Variants of a minibinder against a bacterial YbjN domain-containing protein

Target, YbjN domain-containing protein: MELIRFAEQDADQVSWGRGEGYGTMTFKCKSDDYGIIPLFHITTNGQIKFQLNYLRQKCRKKEILRDYQLKLESNFMMDFGVSYYPSDIYHRMGEMFTIRTEVDKFVQTIKNIAHRLRQ

Starting minibinder, 78 residues: NYDDPNDAGLPPEERERRREDRRYSRLIGELTEKLFALYDEYLRALEEKGGAAAGALEAKYKRKKKAVMAEYAKKFAQ

This is the structural model for those sequences.
Amino acid sequence: MELIRFAEQDADQVSWGRGEGYGTMTFKCKSDDYGIIPLFHITTNGQIKFQLNYLRQKCRKKEILRDYQLKLESNFMMDFGVSYYPSDIYHRMGEMFTIRTEVDKFVQTIKNIAHRLRQ
Amino acid sequence: NYDDPNDAGLPPEERERRREDRRYSRLIGELTEKLFALYDEYLRALEEKGGAAAGALEAKYKRKKKAVMAEYAKKFAQ
Repeated sequence: MELIRFAEQDADQVSWGRGEGYGTMTFKCKSDDYGIIPLFHITTNGQIKFQLNYLRQKCRKKEILRDYQLKLESNFMMDFGVSYYPSDIYHRMGEMFTIRTEVDKFVQTIKNIAHRLRQ
Repeated sequence: NYDDPNDAGLPPEERERRREDRRYSRLIGELTEKLFALYDEYLRALEEKGGAAAGALEAKYKRKKKAVMAEYAKKFAQ
């Protein structure tokens, strides 16, 4: 719920979809250089996917990808590697967002990356 | 020390919750800074030594990153 409100308030575009028995939401921002870029994708059954592979393919400013990846890794104790993040990997939000600080740090990360892409 | 004088008027359970939030936020910030520093160290070494050393430099970076992640896993566990 809180991430959906965040996306409604702060995304340049929100895309809604359907999977097998669940709804989906994708947070997107608009970049003059790169077009419409998705940053994260959530499902109504409580999953989240970080769109790192899209940035690897489309964003020429490697520092933006580095910053997004390293902040996610530090926020959630993860290791994505250079080519590790396959497009089909979902994470359970209930396991990742257990305290308010995790939500706040993620929101700060998304705001920072979106701001830089919008420049 | 994660105590904050501004919490003095709060119920004990809320004071403890805020103290834990500040602890967790600080640990995340420290880990973020360390991971950025390790990556910057790796990039500088790669630029200085060139492609012939790339495999060894990447292996060194991964080993240091794993060590830092293990250190902070212990700190998060209290």

The site spans a helical stretch of the target from Arg66 to Asn75, the following loop from Met77 to Tyr84, and a patch around Ile99, Thr101 and Lys105. Binder helix 1 lies along the helical stretch and the patch, while helix 2 mainly meets the loop. Below, target residues are marked as such, and all others belong to the binder.

All structures are modelled, and effects on binding are predicted from them rather than measured. Each round makes one or more swaps in the current lead, initially the starting design, and is compared with it. Swaps carry forward only when a variant takes the lead.

Round 1. Ser25Arg is predicted to impair binding. Ser25, on helix 1, hydrogen-bonds to target Lys105, whereas the arginine variant cannot be placed reliably. A long cationic side chain beside that lysine probably brings repulsion.

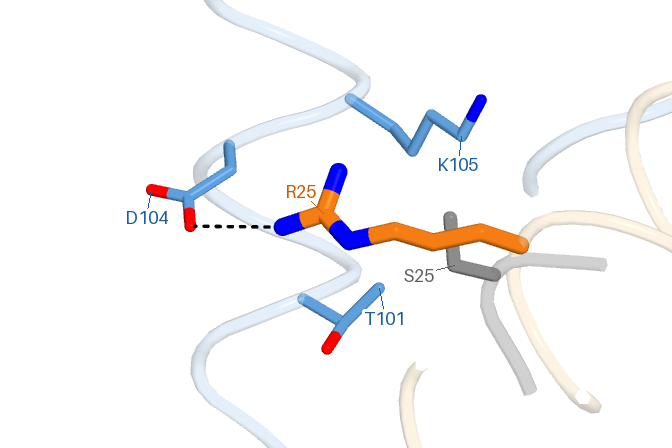
Ser25Arg beside target Thr101, Asp104 and Lys105, with the old side chain gray, the new one orange and target residues blue. Here and below, any dashes link polar atoms that lie close in one sampled model; only those that persist from model to model count as bonds in the text.

Round 2. Lys65His raises predicted affinity and becomes the current lead. On helix 2, salt bridges to target Glu73 and Asp79 give way to a hydrogen bond with the former and packing against the latter. Asp21 and Glu58 gain hydrogen bonds to target Thr101 and Ser83, and Met69 reaches target Glu73, although Ser25 loses its bond. The compact ring may let the binder seat better.

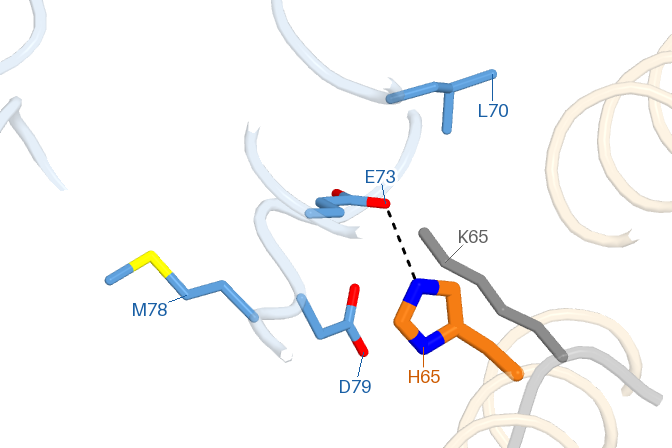
Lys65His with target Glu73 and Asp79.

Round 3. Tyr24Phe scores far below the current lead. Tyr24, on helix 1, rests against target Ile99 and Thr101, and the variant has no dependable binding mode. Only the hydroxyl is removed, which suggests a polar role that these packing contacts do not explain.

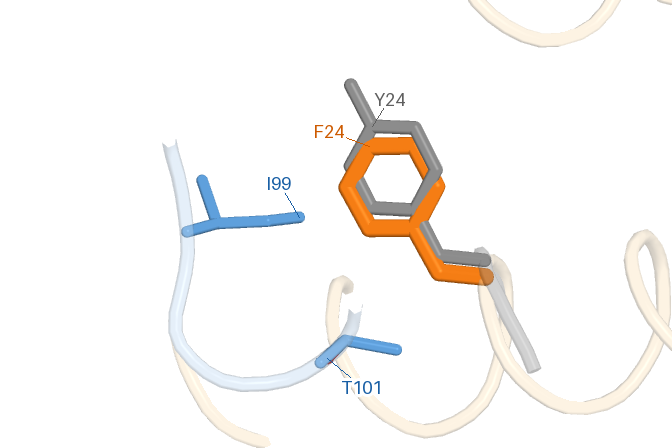
Tyr24Phe laid onto the earlier pose, near target Ile99 and Thr101.

Round 4. With Tyr24Val + Leu35Ile + Glu58Asp, predicted affinity falls sharply. The swaps remove the ring beside target Ile99, reshape the helix 1 side chain against target Glu73 and Ser74, and shorten the helix 2 acid that reaches target Ser83. The modelled complex becomes uncertain, and no single swap can be blamed.

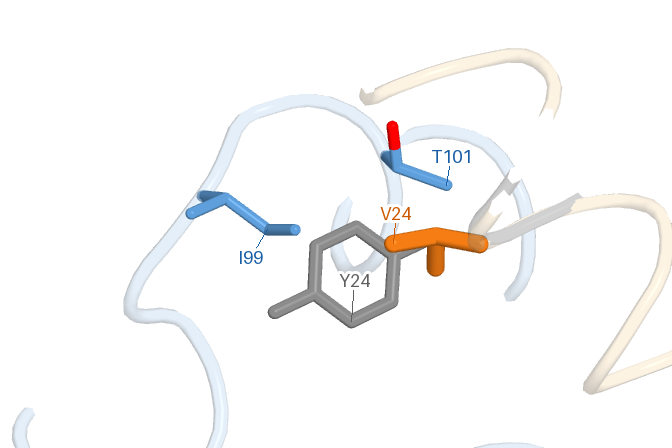
Tyr24Val overlaid on the earlier pose, beside target Ile99 and Thr101.

Round 5. Tyr39Lys is predicted to impair binding severely. The helix 1 tyrosine lies against target Arg66, Leu70 and Val82, and lysine yields no convincing arrangement. Losing the ring and placing a positive charge near the arginine are both plausible causes.

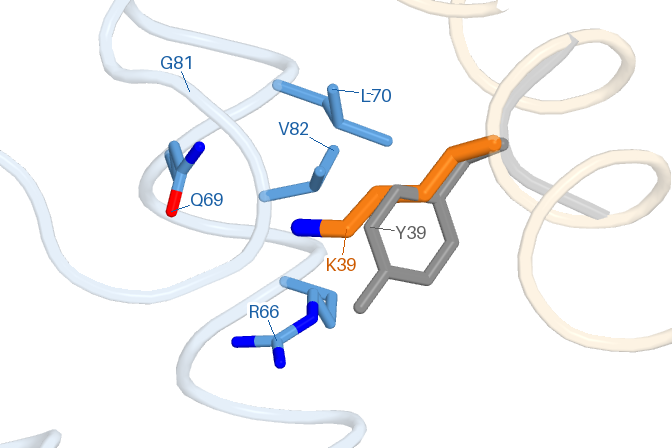
Tyr39Lys on the earlier pose, with target Arg66, Leu70 and Val82.

Round 6. Leu35Lys greatly reduces predicted binding. Leucine sits against target Glu73 and Ser74, while lysine leaves the binder's placement unresolved. Despite the nearby glutamate, this position seems to suit a nonpolar side chain.

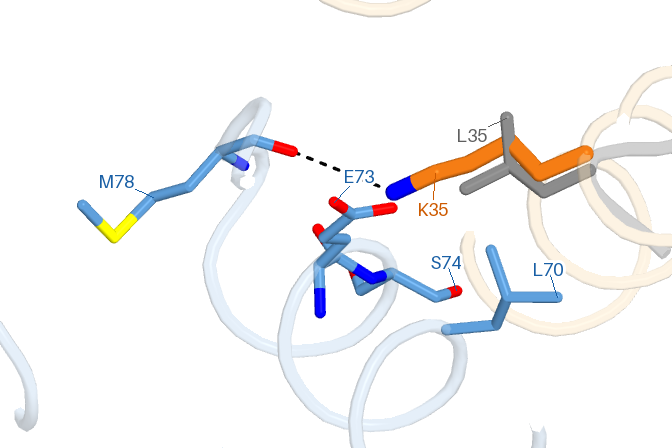
Leu35Lys among target Leu70, Glu73 and Ser74.

Round 7. Tyr42Gln scores far below the current lead. Tyr42, on helix 1, covers target Val82, and the variant does not dock reliably. A flexible amide is probably a poor substitute for an aromatic face against valine.

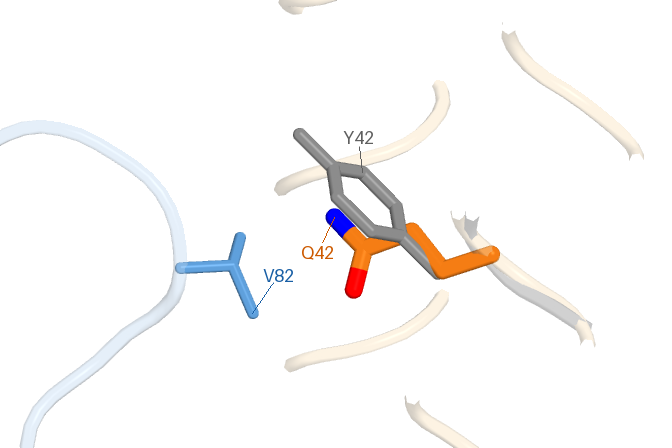
Tyr42Gln superimposed on the earlier pose, next to target Val82.

Round 8. For Ile28Pro + Phe36Ile + Tyr39Arg, predicted affinity falls steeply. The original helix 1 residues contact target Lys105, Leu70 and Arg66, among others, and no trustworthy complex remains. Proline may distort the helix and arginine may repel target Arg66, but the effects cannot be separated.

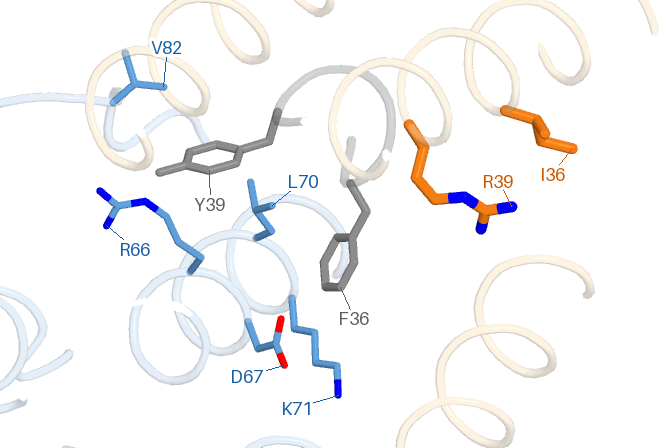
Tyr39Arg and Phe36Ile on the earlier pose, with target Arg66, Asp67, Leu70 and Lys71.

Round 9. Asn1Ser + Tyr2Asp + His65Lys strongly reduces predicted binding. The first two positions lie in a loop and make no lasting target contact before or after. Lys65 recovers its salt bridges, but Tyr39 and Tyr42 leave target Val82, and Glu58 loses its bond to target Ser83. This fits the preference for histidine in round 2, although the loop swaps may contribute.

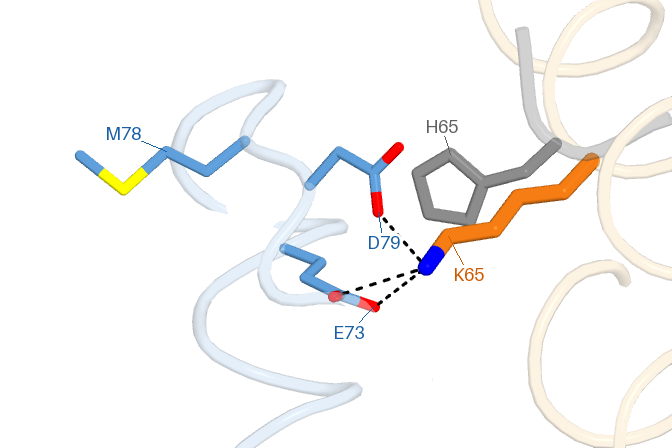
His65Lys with target Glu73, Met78 and Asp79.

Round 10. Glu58Gly lowers predicted affinity. Glutamate leans on target Val82 and hydrogen-bonds to target Ser83, whereas glycine only grazes the valine. The lost contacts, and perhaps a less stable helix 2, likely account for the drop.

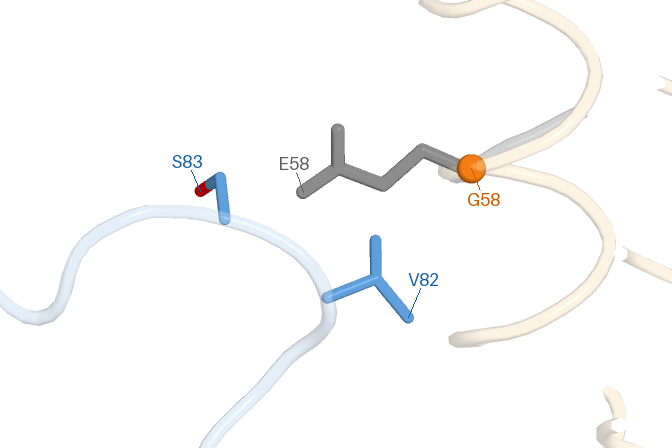
Glu58Gly beside target Val82 and Ser83.

Round 11. Leu35Met is predicted to impair binding greatly. Leucine's packing against target Glu73 and Ser74 gives way to a poorly defined complex. Since lysine also fares badly, the position seems to need leucine's shape as well as its hydrophobicity.

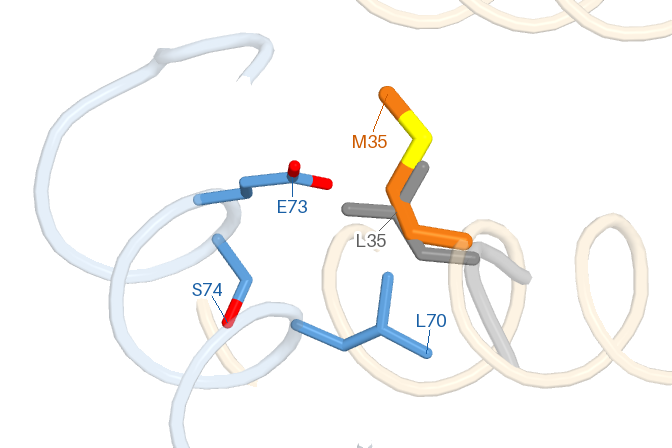
Leu35Met laid onto the earlier pose, near target Leu70, Glu73 and Ser74.

Round 12. Tyr39His scores far above the current lead and replaces it. Histidine gives up target Val82 but still packs against target Arg66 and Leu70, and adds a hydrogen bond to the arginine. The Phe36 backbone also bonds to that arginine, and Ser25 regains target Lys105. Unlike lysine, histidine offers a flat, mostly neutral ring, which may explain the contrast with round 5.

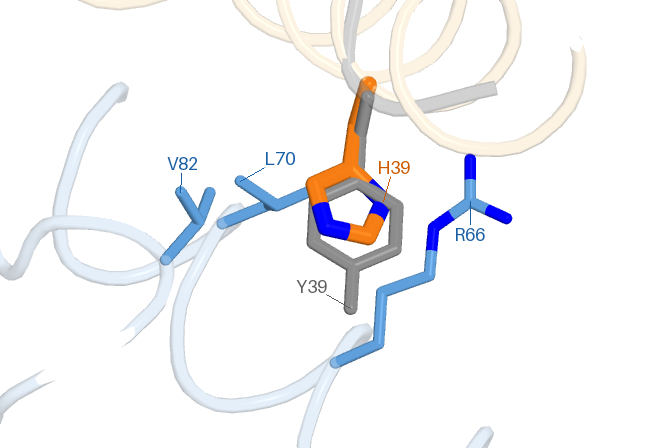
Tyr39His with target Arg66, Leu70 and Val82.

Round 13. Gly29Asp + Phe36Ile + Tyr42Phe is predicted to improve binding and becomes the current lead. On helix 1, Asp29 forms a salt bridge with target Lys105 where glycine had no stable contact. Ile36 only brushes the surface that phenylalanine covered, and Phe42 keeps target Val82. Ile28 and the Thr32 backbone gain contacts with target Ser74, and Leu35 with target Leu70, while His39 loses its hydrogen bond. The salt bridge is a plausible contributor, but no variant isolates it.

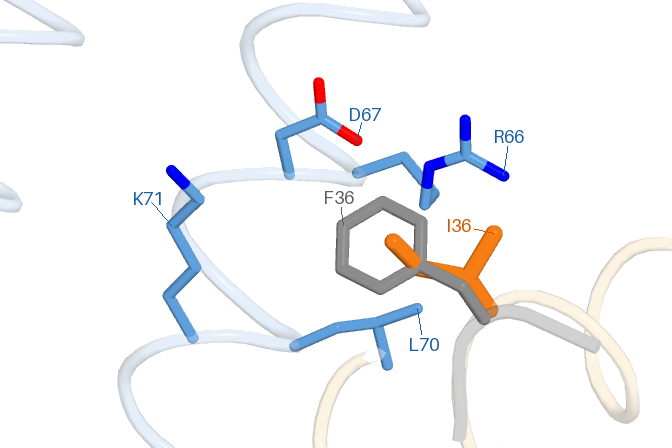
Phe36Ile beside target Arg66, Asp67, Leu70 and Lys71.

Round 14. With Leu31Trp, predicted affinity falls. On helix 1, tryptophan retains leucine's contact with target Ser74 and adds target Met77. His39 regains its hydrogen bond but leaves target Leu70, Phe42 leaves target Val82, and the Thr32 backbone bond is lost. The bulky ring may shift the helix.

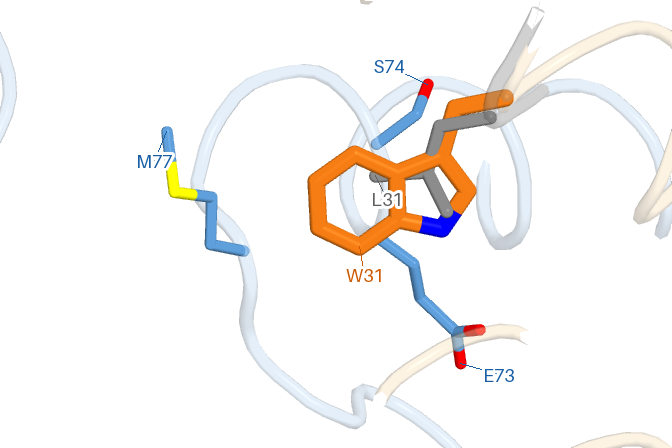
Leu31Trp with target Glu73, Ser74 and Met77.

Round 15. Ile36Asn leaves predicted binding essentially unchanged, so isoleucine stays. In place of glancing contacts, asparagine hydrogen-bonds to target Arg66 and packs against target Leu70, and His39 also bonds to the arginine. The cost of stripping water from these polar groups may offset the new bonds.

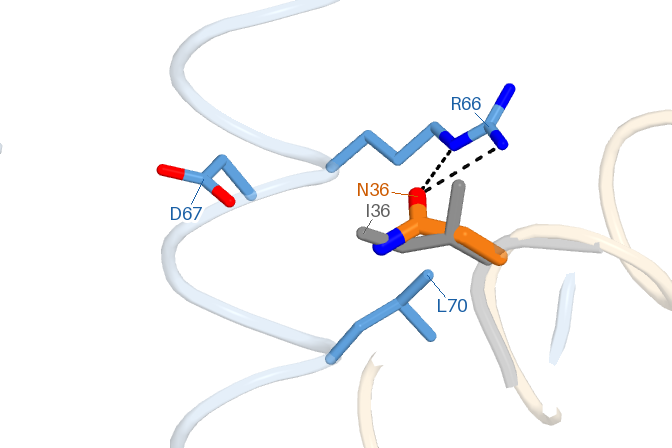
Ile36Asn near target Arg66, Asp67 and Leu70.

Round 16. Ile28Gln sharply reduces predicted binding. Packing against target Ser74 and Lys105 is exchanged for hydrogen bonds and packing with target Asn75. The Thr32 backbone bond, the Glu58 bond and the Met69 contact with target Glu73 all disappear, suggesting that isoleucine helps position both helices.

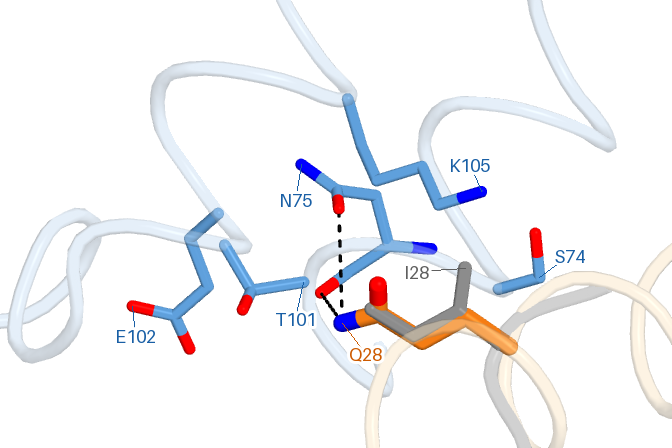
Ile28Gln among target Ser74, Asn75 and Lys105.

Round 17. Met69Gln + Tyr72Glu + Ala73Ile scores far below the current lead. On helix 2, position 69 trades packing against target Glu73 and Met77 for a hydrogen bond to the backbone of target Met78. Position 72 loses its faint contact with target Met77, while Ile73 makes a firmer one. His39 and Phe42 also lose packing. Added polarity beside the target methionine may be the cause, but the swaps are not tested singly.

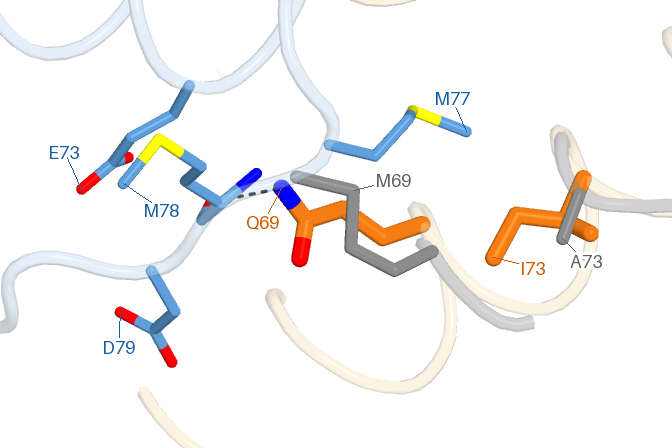
Met69Gln and Ala73Ile with target Glu73, Met77 and Met78.

Round 18. With Ile36Val, predicted binding is about the same, and the current lead stands. Both side chains only skim target Arg66 and Leu70, so the missing carbon probably matters little.

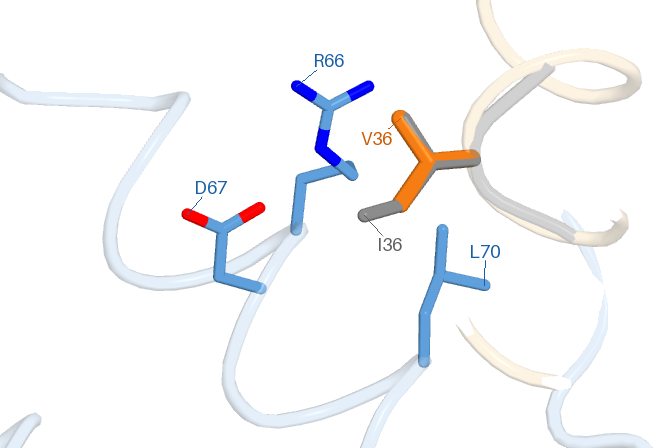
Ile36Val beside target Arg66, Asp67 and Leu70.

The best design comes from round 13 and carries Gly29Asp + Phe36Ile + Tyr39His + Tyr42Phe + Lys65His. Its predicted binding is greatly improved over the start, and its interface is modelled with confidence.

Final sequence: NYDDPNDAGLPPEERERRREDRRYSRLIDELTEKLIALHDEFLRALEEKGGAAAGALEAKYKRKHKAVMAEYAKKFAQ

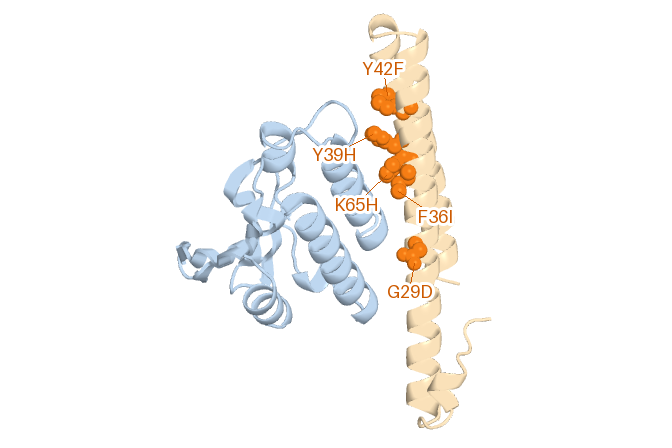
The final complex, with the target pale blue, the binder pale orange and side chains that differ from the start as orange spheres.

The predictions favor a nonpolar ridge on helix 1, with Ile28, Leu31 and Leu35 along target Leu70 and Ser74, and Thr32 hydrogen-bonding to the serine. They favor tyrosine at 24, against target Ile99 and Thr101, and an aromatic ring at 42, over target Val82. In the best model, basic target residues meet neutral polar or acidic partners: Ser25 and Asp29 at target Lys105, and His39 and Asp40 at target Arg66. On helix 2, His65 is preferred to lysine beside target Glu73 and Asp79, Glu58 reaches target Ser83, and Met69 and Phe76 cover target Met77. Position 36 accepts isoleucine, valine or asparagine.

The predictions disfavor positive charge at 25, 35 and 39, glutamine at 28 or 42, tryptophan at 31 and glycine at 58. Even conservative swaps at 24 and 35 are costly, and extra hydrogen bonds do not by themselves raise predicted affinity.